# Reading a minibinder's interface with an EfeO-type cupredoxin-like protein

The target, an EfeO-type cupredoxin-like domain-containing protein from Gammaproteobacteria: MRNKELKNKALRKNSKKALPVAALLLLTLPVVAEQKVFELQIKDHLFQPSVLYVPAGEKVKLLVLNQDPSPEEFESFSLNREKVILGKGKATLFVGPLQPGKYQFFGEYNPDSAQGVLIALPEEQWLRYKANHAY

The starting design, a 79-residue minibinder: SEEEKRREAIEATKIFKGAVERKFERMGEVVEEFIEALRAGESFEESTEKFIKDMEQVLRFLKGDVEAFFAMLRRIEER

Backbone model:
Amino acid sequence: MRNKELKNKALRKNSKKALPVAALLLLTLPVVAEQKVFELQIKDHLFQPSVLYVPAGEKVKLLVLNQDPSPEEFESFSLNREKVILGKGKATLFVGPLQPGKYQFFGEYNPDSAQGVLIALPEEQWLRYKANHAY
Amino acid sequence: SEEEKRREAIEATKIFKGAVERKFERMGEVVEEFIEALRAGESFEESTEKFIKDMEQVLRFLKGDVEAFFAMLRRIEER
Repeated sequence: MRNKELKNKALRKNSKKALPVAALLLLTLPVVAEQKVFELQIKDHLFQPSVLYVPAGEKVKLLVLNQDPSPEEFESFSLNREKVILGKGKATLFVGPLQPGKYQFFGEYNPDSAQGVLIALPEEQWLRYKANHAY
Repeated sequence: SEEEKRREAIEATKIFKGAVERKFERMGEVVEEFIEALRAGESFEESTEKFIKDMEQVLRFLKGDVEAFFAMLRRIEER
């Protein structure tokens, strides 16, 4: 009789432990959902960086930080975006998912100097780019 | 001061002039792209849809430029 009780207790413990795979998957989902933020600065009427690499096929969050005291306007026909950023202010833009390619942008208030390009990289090239700039 | 207001209005007007000129240049490019697509034998339906979408975008951006400029002038006048 005692051996039957211990076996039944052990079997219930084992069946409860068989659920950790589902719980582990649930614990990892919020971390996988984290969205990377790409920073773009405006200083001396220049975008920095003037060439910005992003993943194609994913929604991209841009944080535009205006370090100048004067306002500026991020504008891009190919990205279908325009946004005024107040002097010393910041703004958030969402773009994509993008096809791989080059997407020109400029500053409407200082178009001769405020120029840049967003380059959407295919997944394999993006992973190589990210690995090389993680170090 | 009245001199400061005039200086600000002139600067805002120069920015707006440039914005209008860029939008007209872009409209010309959109028209040329459509002509080139038709000459190349690209799909009429797809080329027409792209042309309309691109032209509507430029008009939307231009409307934003006009509204921003008018708001700037009203703010300068009210001070």

The target site mixes acidic residues (Glu73, Glu75, Glu82, Glu108) with aromatic ones (Phe77, Phe106, Tyr109), spread over strands and loops. Polar Asn80 and nonpolar Pro71, Val84 and Leu86 lie there too. The binder meets this surface with two helices. All structures here are computed, so every effect on binding is a prediction, not a measurement.

## Round 1: Lys23Arg/Arg26Phe

On the binder's first helix, Lys23 forms salt bridges with target Glu75 and Glu108, and both it and Arg26 rest against target Phe77. Is Lys23Arg/Arg26Phe predicted to hurt or help binding?

Result: It hurts badly in the model, which finds no reliable placement for the binder. Arginine keeps the charge, but its broader tip may not fit between the glutamates. Either substitution could be responsible.

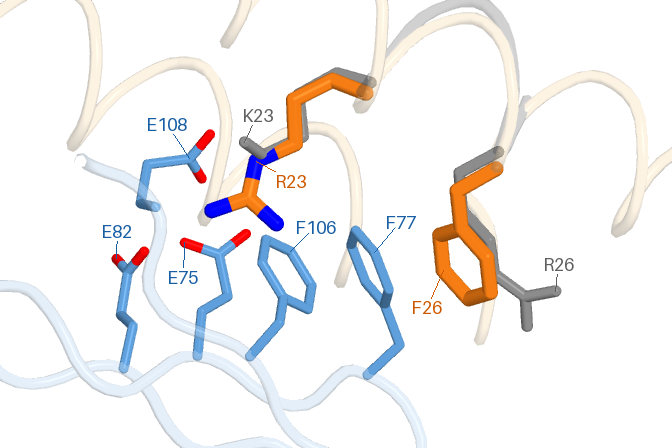
Lys23Arg/Arg26Phe overlaid on the earlier pose near target Glu75, Phe77 and Glu108, with old side chains gray, new ones orange and target residues blue. Throughout, dashed lines are the polar contacts of just the one model drawn; the description keeps to bonds found in a majority of the models.

## Round 2: Phe61Leu/Asp65Tyr

On the binder's second helix, Phe61 lies against target Glu75, Phe77, Asn80, Arg81 and Glu82. Binder Asp65 sits near the like charges of target Glu73, Glu75, Glu82 and Glu108. Should we consider Phe61Leu/Asp65Tyr a downgrade from the best design so far?

Result: Yes, a large predicted downgrade, with no dependable binding arrangement. Leucine may cover too little of the surface beneath the ring, though the tyrosine could also contribute.

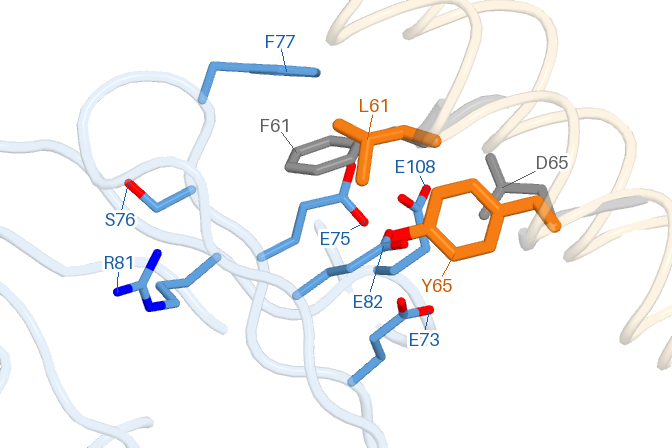
Phe61Leu/Asp65Tyr overlaid on the earlier pose near target Glu73, Glu75, Phe77 and Glu82.

## Round 3: Arg60His/Phe61His

Binder Arg60 hydrogen-bonds to target Asn80, beside the patch that Phe61 covers. Will Arg60His/Phe61His let the binder engage the target more strongly?

Result: No, far less strongly by prediction, and the docking becomes uncertain. Histidine is shorter than arginine and more polar than phenylalanine, so both the hydrogen bond and the packing may suffer.

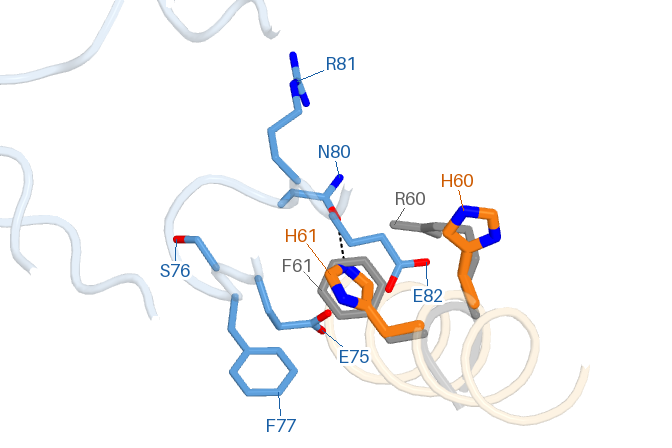
Arg60His/Phe61His with target Glu75, Phe77, Asn80 and Glu82.

## Round 4: Lys23Asn/Arg60Tyr

Binder Lys23 pairs with target Glu75 and Glu108, while Arg60 reaches target Asn80. What would you expect from Lys23Asn/Arg60Tyr?

Result: Expect much weaker binding, as the model cannot settle on a complex. Removing two positive charges opposite an acidic surface is a plausible cause, but their separate costs are unknown.

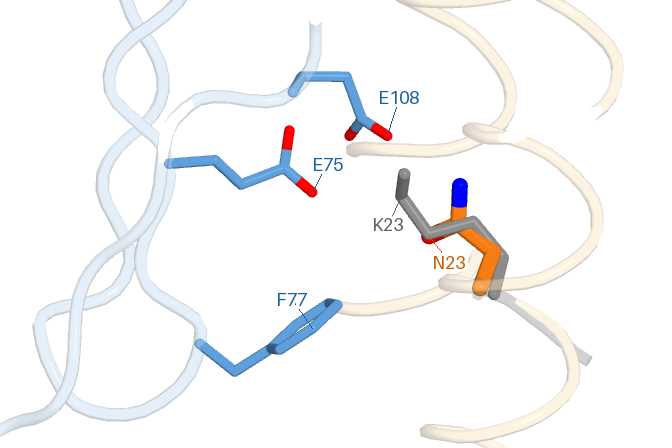
Lys23Asn overlaid on the earlier pose near target Glu75, Phe77 and Glu108.

## Round 5: Gly64Ser/Glu77Arg

Gly64 and Glu77, both on the binder's second helix, make no lasting contact with the target. Does Gly64Ser/Glu77Arg bind less well than the best design so far?

Result: No, it is predicted to bind about as well, and it is not kept. Ser64 gains a hydrogen bond to target Glu82, while binder Arg77 stays out of contact. The new bond may do little more than replace one to water.

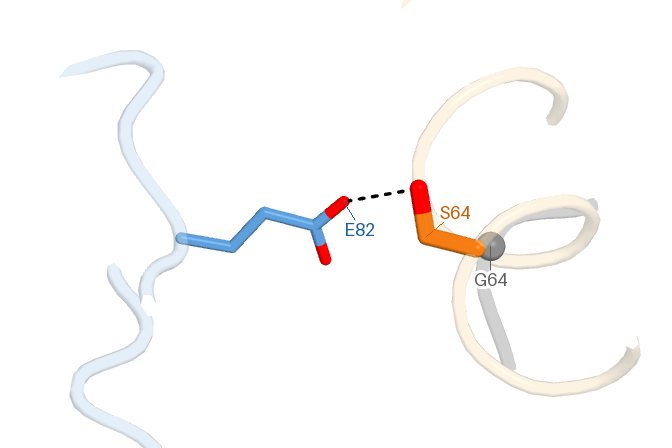
Gly64Ser with target Glu82.

## Round 6: Ala19Gln

Ala19, on the binder's first helix, sits against target Glu108. Can you tell whether Ala19Gln damages the interface?

Result: Yes, predicted binding suffers severely, and no trustworthy pose remains. The helix probably passes so close to the target here that a methyl group fits and a glutamine does not.

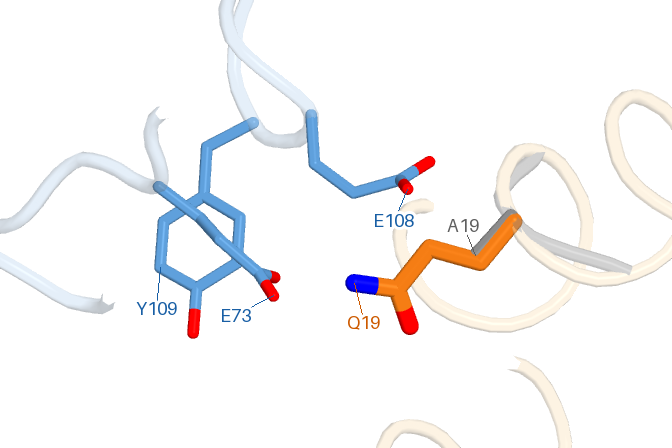
Ala19Gln overlaid on the earlier pose near target Glu73, Glu108 and Tyr109.

## Round 7: Asp65Tyr

Binder Asp65 faces the target's cluster of glutamates, and this time it changes alone. Does Asp65Tyr hurt or help?

Result: It hurts predicted binding, though less than the pair in round 2. Tyr65 touches target Glu73, Glu108 and Tyr109, while binder Arg22 loses contact with target Phe106. Removing a like charge sounds attractive, but the bulky ring may displace its neighbours or keep water from the glutamates.

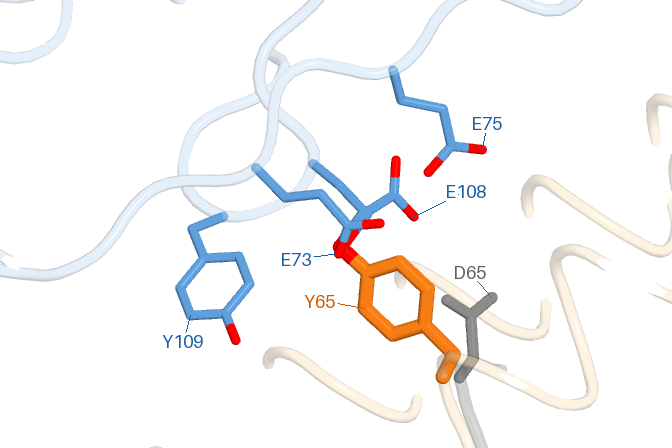
Asp65Tyr with target Glu73, Glu75, Glu108 and Tyr109.

## Round 8: Arg22His/Arg26Tyr

Binder Arg22 touches target Phe106 and Pro111, and holds Glu108 through a salt bridge and a backbone hydrogen bond. Binder Arg26 leans on target Phe77. Is Arg22His/Arg26Tyr a downgrade?

Result: No, it is a predicted upgrade and becomes the best design so far. His22 lies against Phe106 and Glu108 and hydrogen-bonds to the latter, while Tyr26 meets Phe77. Rings may suit this aromatic stretch better than flexible arginines, although this round cannot divide the credit.

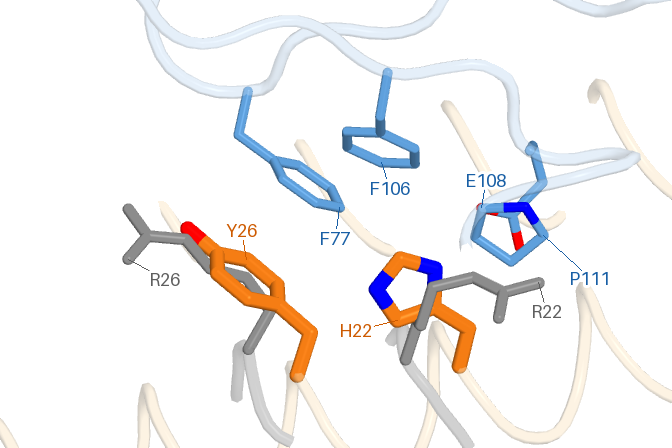
Arg22His/Arg26Tyr with target Phe77, Phe106, Glu108 and Pro111.

## Round 9: Phe61Asn

Binder Phe61 still covers the target from Glu75 and Phe77 across to Glu82. Will Phe61Asn give a stronger hold?

Result: No, the computed hold is far weaker, with no well-defined pose. Asparagine could hydrogen-bond to these polar neighbours, but it probably leaves much of the ring's space empty.

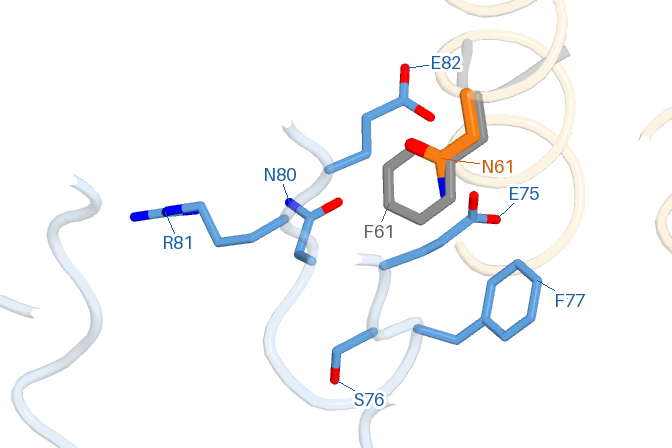
Phe61Asn overlaid on the earlier pose near target Glu75, Phe77, Asn80 and Glu82.

## Round 10: Tyr26Ile/Met72Val

Binder Tyr26 contacts target Phe77, and Met72, on the second helix, contacts target Tyr109. What would you expect from Tyr26Ile/Met72Val?

Result: Expect roughly unchanged binding, so Tyr26 and Met72 stay. Ile26 still meets Phe77, but Val72 no longer reaches the target. Binder His22 gains contact with target Pro111, and binder Val58 with Phe77, which may offset that loss. Position 26 does not appear to need a ring.

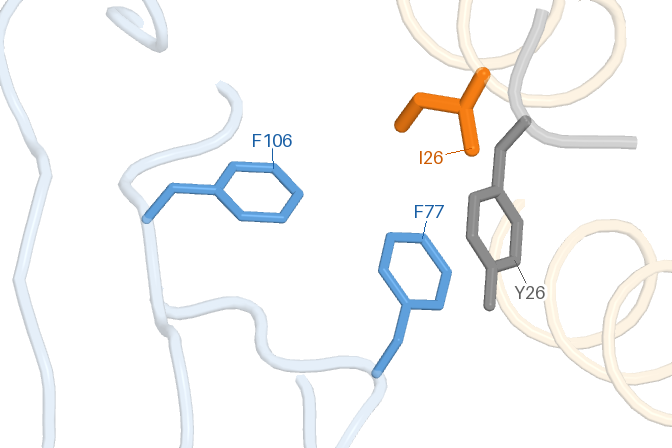
Tyr26Ile with target Phe77 and Phe106.

## Round 11: Ile15Tyr

Ile15, on the binder's first helix, rests against target Tyr109. Does the Ile15Tyr variant bind less well than the best design so far?

Result: No, it is predicted to bind better, and Tyr15 is carried forward alongside His22 and Tyr26. It keeps the Tyr109 contact and also reaches target Pro71. Aromatic rings pack well against proline, so spanning these two loops probably explains the gain.

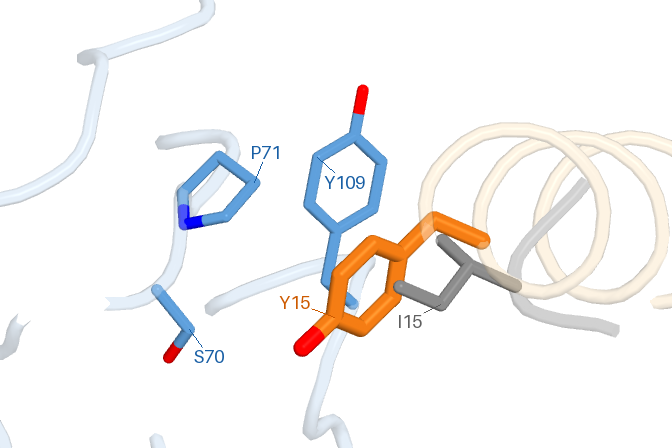
Ile15Tyr with target Ser70, Pro71 and Tyr109.

## Round 12: Ala19Lys/His22Lys

Binder Ala19 and His22 both touch target Glu108, and His22 also meets Phe106. Would Ala19Lys/His22Lys damage the interface?

Result: Yes, modelled binding falls sharply and the binder's position becomes unclear. Lysines complement the acidic surface in charge, but round 6 suggests that position 19 lacks room for a long side chain. Losing the histidine may add to the cost.

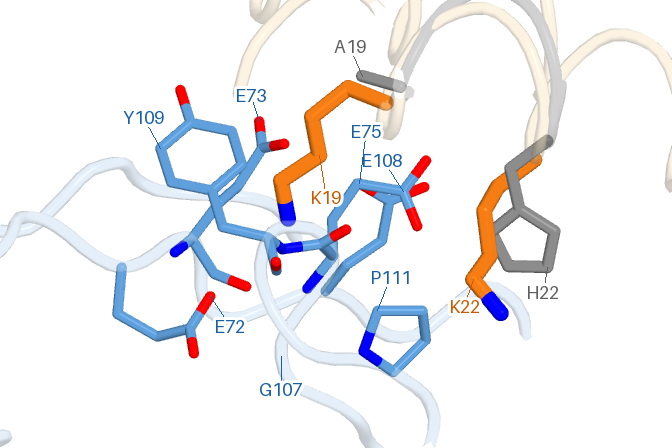
Ala19Lys/His22Lys overlaid on the earlier pose near target Glu73, Glu75, Glu108 and Tyr109.

## Round 13: His22Arg

Binder His22 lies against target Phe106 and hydrogen-bonds to Glu108. Does His22Arg, which restores the starting residue, hurt or help?

Result: It hurts predicted binding. Arg22 regains its salt bridge and backbone hydrogen bond with Glu108 and touches Pro111, but misses Phe106. Elsewhere, binder Gln57 gains packing with target Asn80, and binder Asp65 no longer sits near Glu108. This isolates histidine as the better choice in the current design, perhaps because its compact ring serves both Phe106 and Glu108.

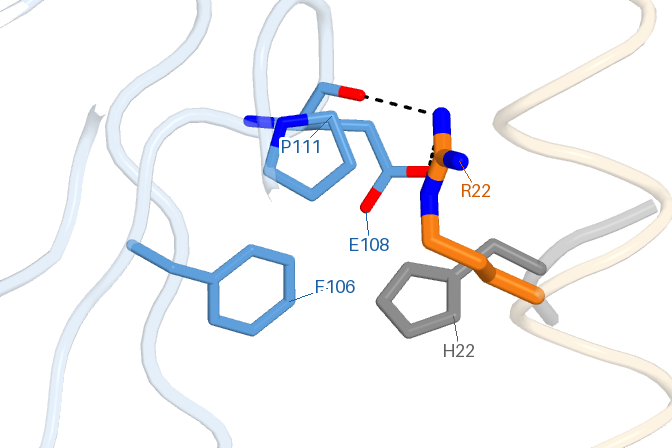
His22Arg with target Phe106, Glu108 and Pro111.

## Round 14: Phe61Gln

We return to binder Phe61 and the surface around target Phe77, Asn80 and Glu82 that it covers. Should Phe61Gln count as a downgrade?

Result: Yes, a steep one in the prediction, with no convincing complex. Glutamine reaches farther than asparagine, yet it fails too. The position seems to need a broad, flat, nonpolar face.

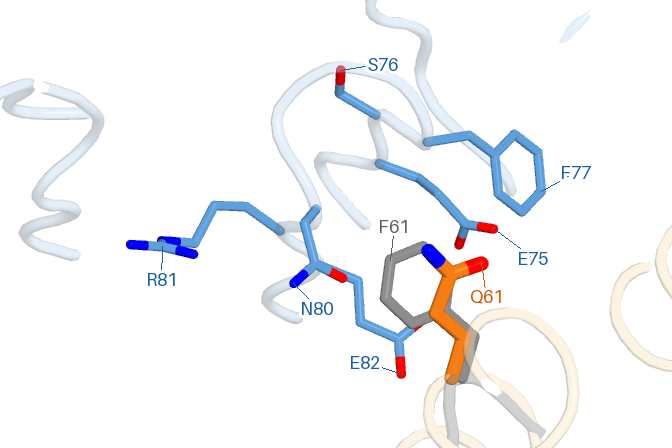
Phe61Gln overlaid on the earlier pose near target Glu75, Phe77, Asn80 and Glu82.

## Round 15: Ala68Gly

Ala68, on the binder's second helix, touches target Val84. Will Ala68Gly let the binder engage more strongly?

Result: No, much less strongly according to the model. Gly68 makes no lasting target contact, and binder Met72 loses target Tyr109. The methyl group probably fills a small hydrophobic gap, and glycine may also loosen the helix.

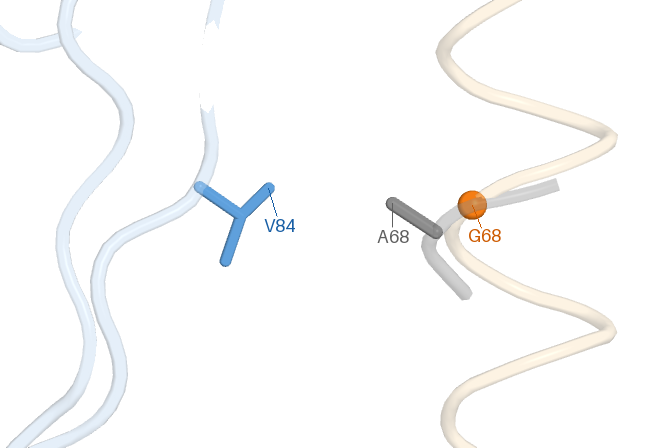
Ala68Gly with target Val84.

## Round 16: Ala68Val/Arg75Tyr

Binder Ala68 meets target Val84, and farther along the helix, binder Arg75 lies against target Leu86. What would you expect from Ala68Val/Arg75Tyr?

Result: Expect far weaker binding, with no credible docking. Branched valine may crowd the space that alanine fills, but the tyrosine could equally be at fault.

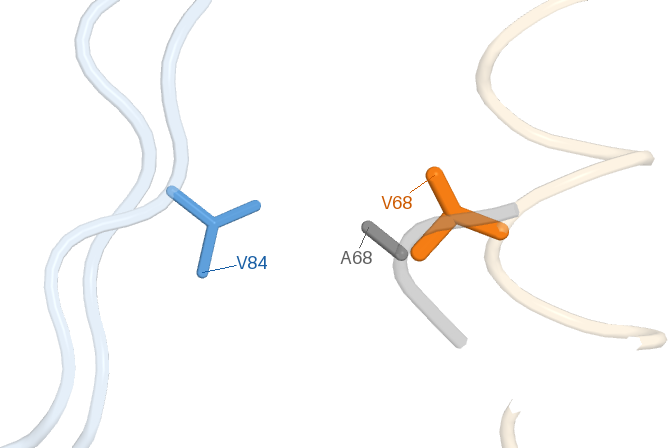
Ala68Val with target Val84.

## What this target wants from a binder

The best design overall comes from round 11 and carries Ile15Tyr/Arg22His/Arg26Tyr. Its predicted binding is far better than the start's, and its interface is modelled with confidence.

Its sequence: SEEEKRREAIEATKYFKGAVEHKFEYMGEVVEEFIEALRAGESFEESTEKFIKDMEQVLRFLKGDVEAFFAMLRRIEER

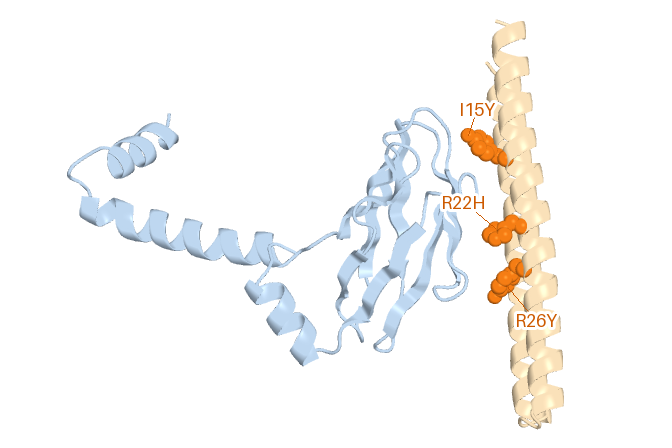
The whole final complex, with the target pale blue, the binder pale orange and side chains that differ from the start as orange spheres.

The predictions favor rings at three binder positions. Phe61 covers the surface around target Phe77 and Glu82, and every variant replacing it does far worse. Tyr15 spans target Pro71 and Tyr109, and His22 joins target Phe106 to Glu108. Position 26, against target Phe77, appears more tolerant, accepting tyrosine or isoleucine.

They also favor alanine at binder positions 19 and 68, opposite target Glu108 and Val84. Among polar contacts, the cautious choice is to keep Lys23 for target Glu75 and Glu108, and Gln57 and Arg60 for target Asn80. That evidence is weaker, since Lys23 and Arg60 change only in pairs and Gln57 is never varied.

The models argue against long side chains at binder position 19, glycine at 68, polar replacements at 61 and tyrosine at 65. Although this site is acidic, an added salt bridge or a removed like charge does not guarantee better predicted binding. The side chain also has to fit.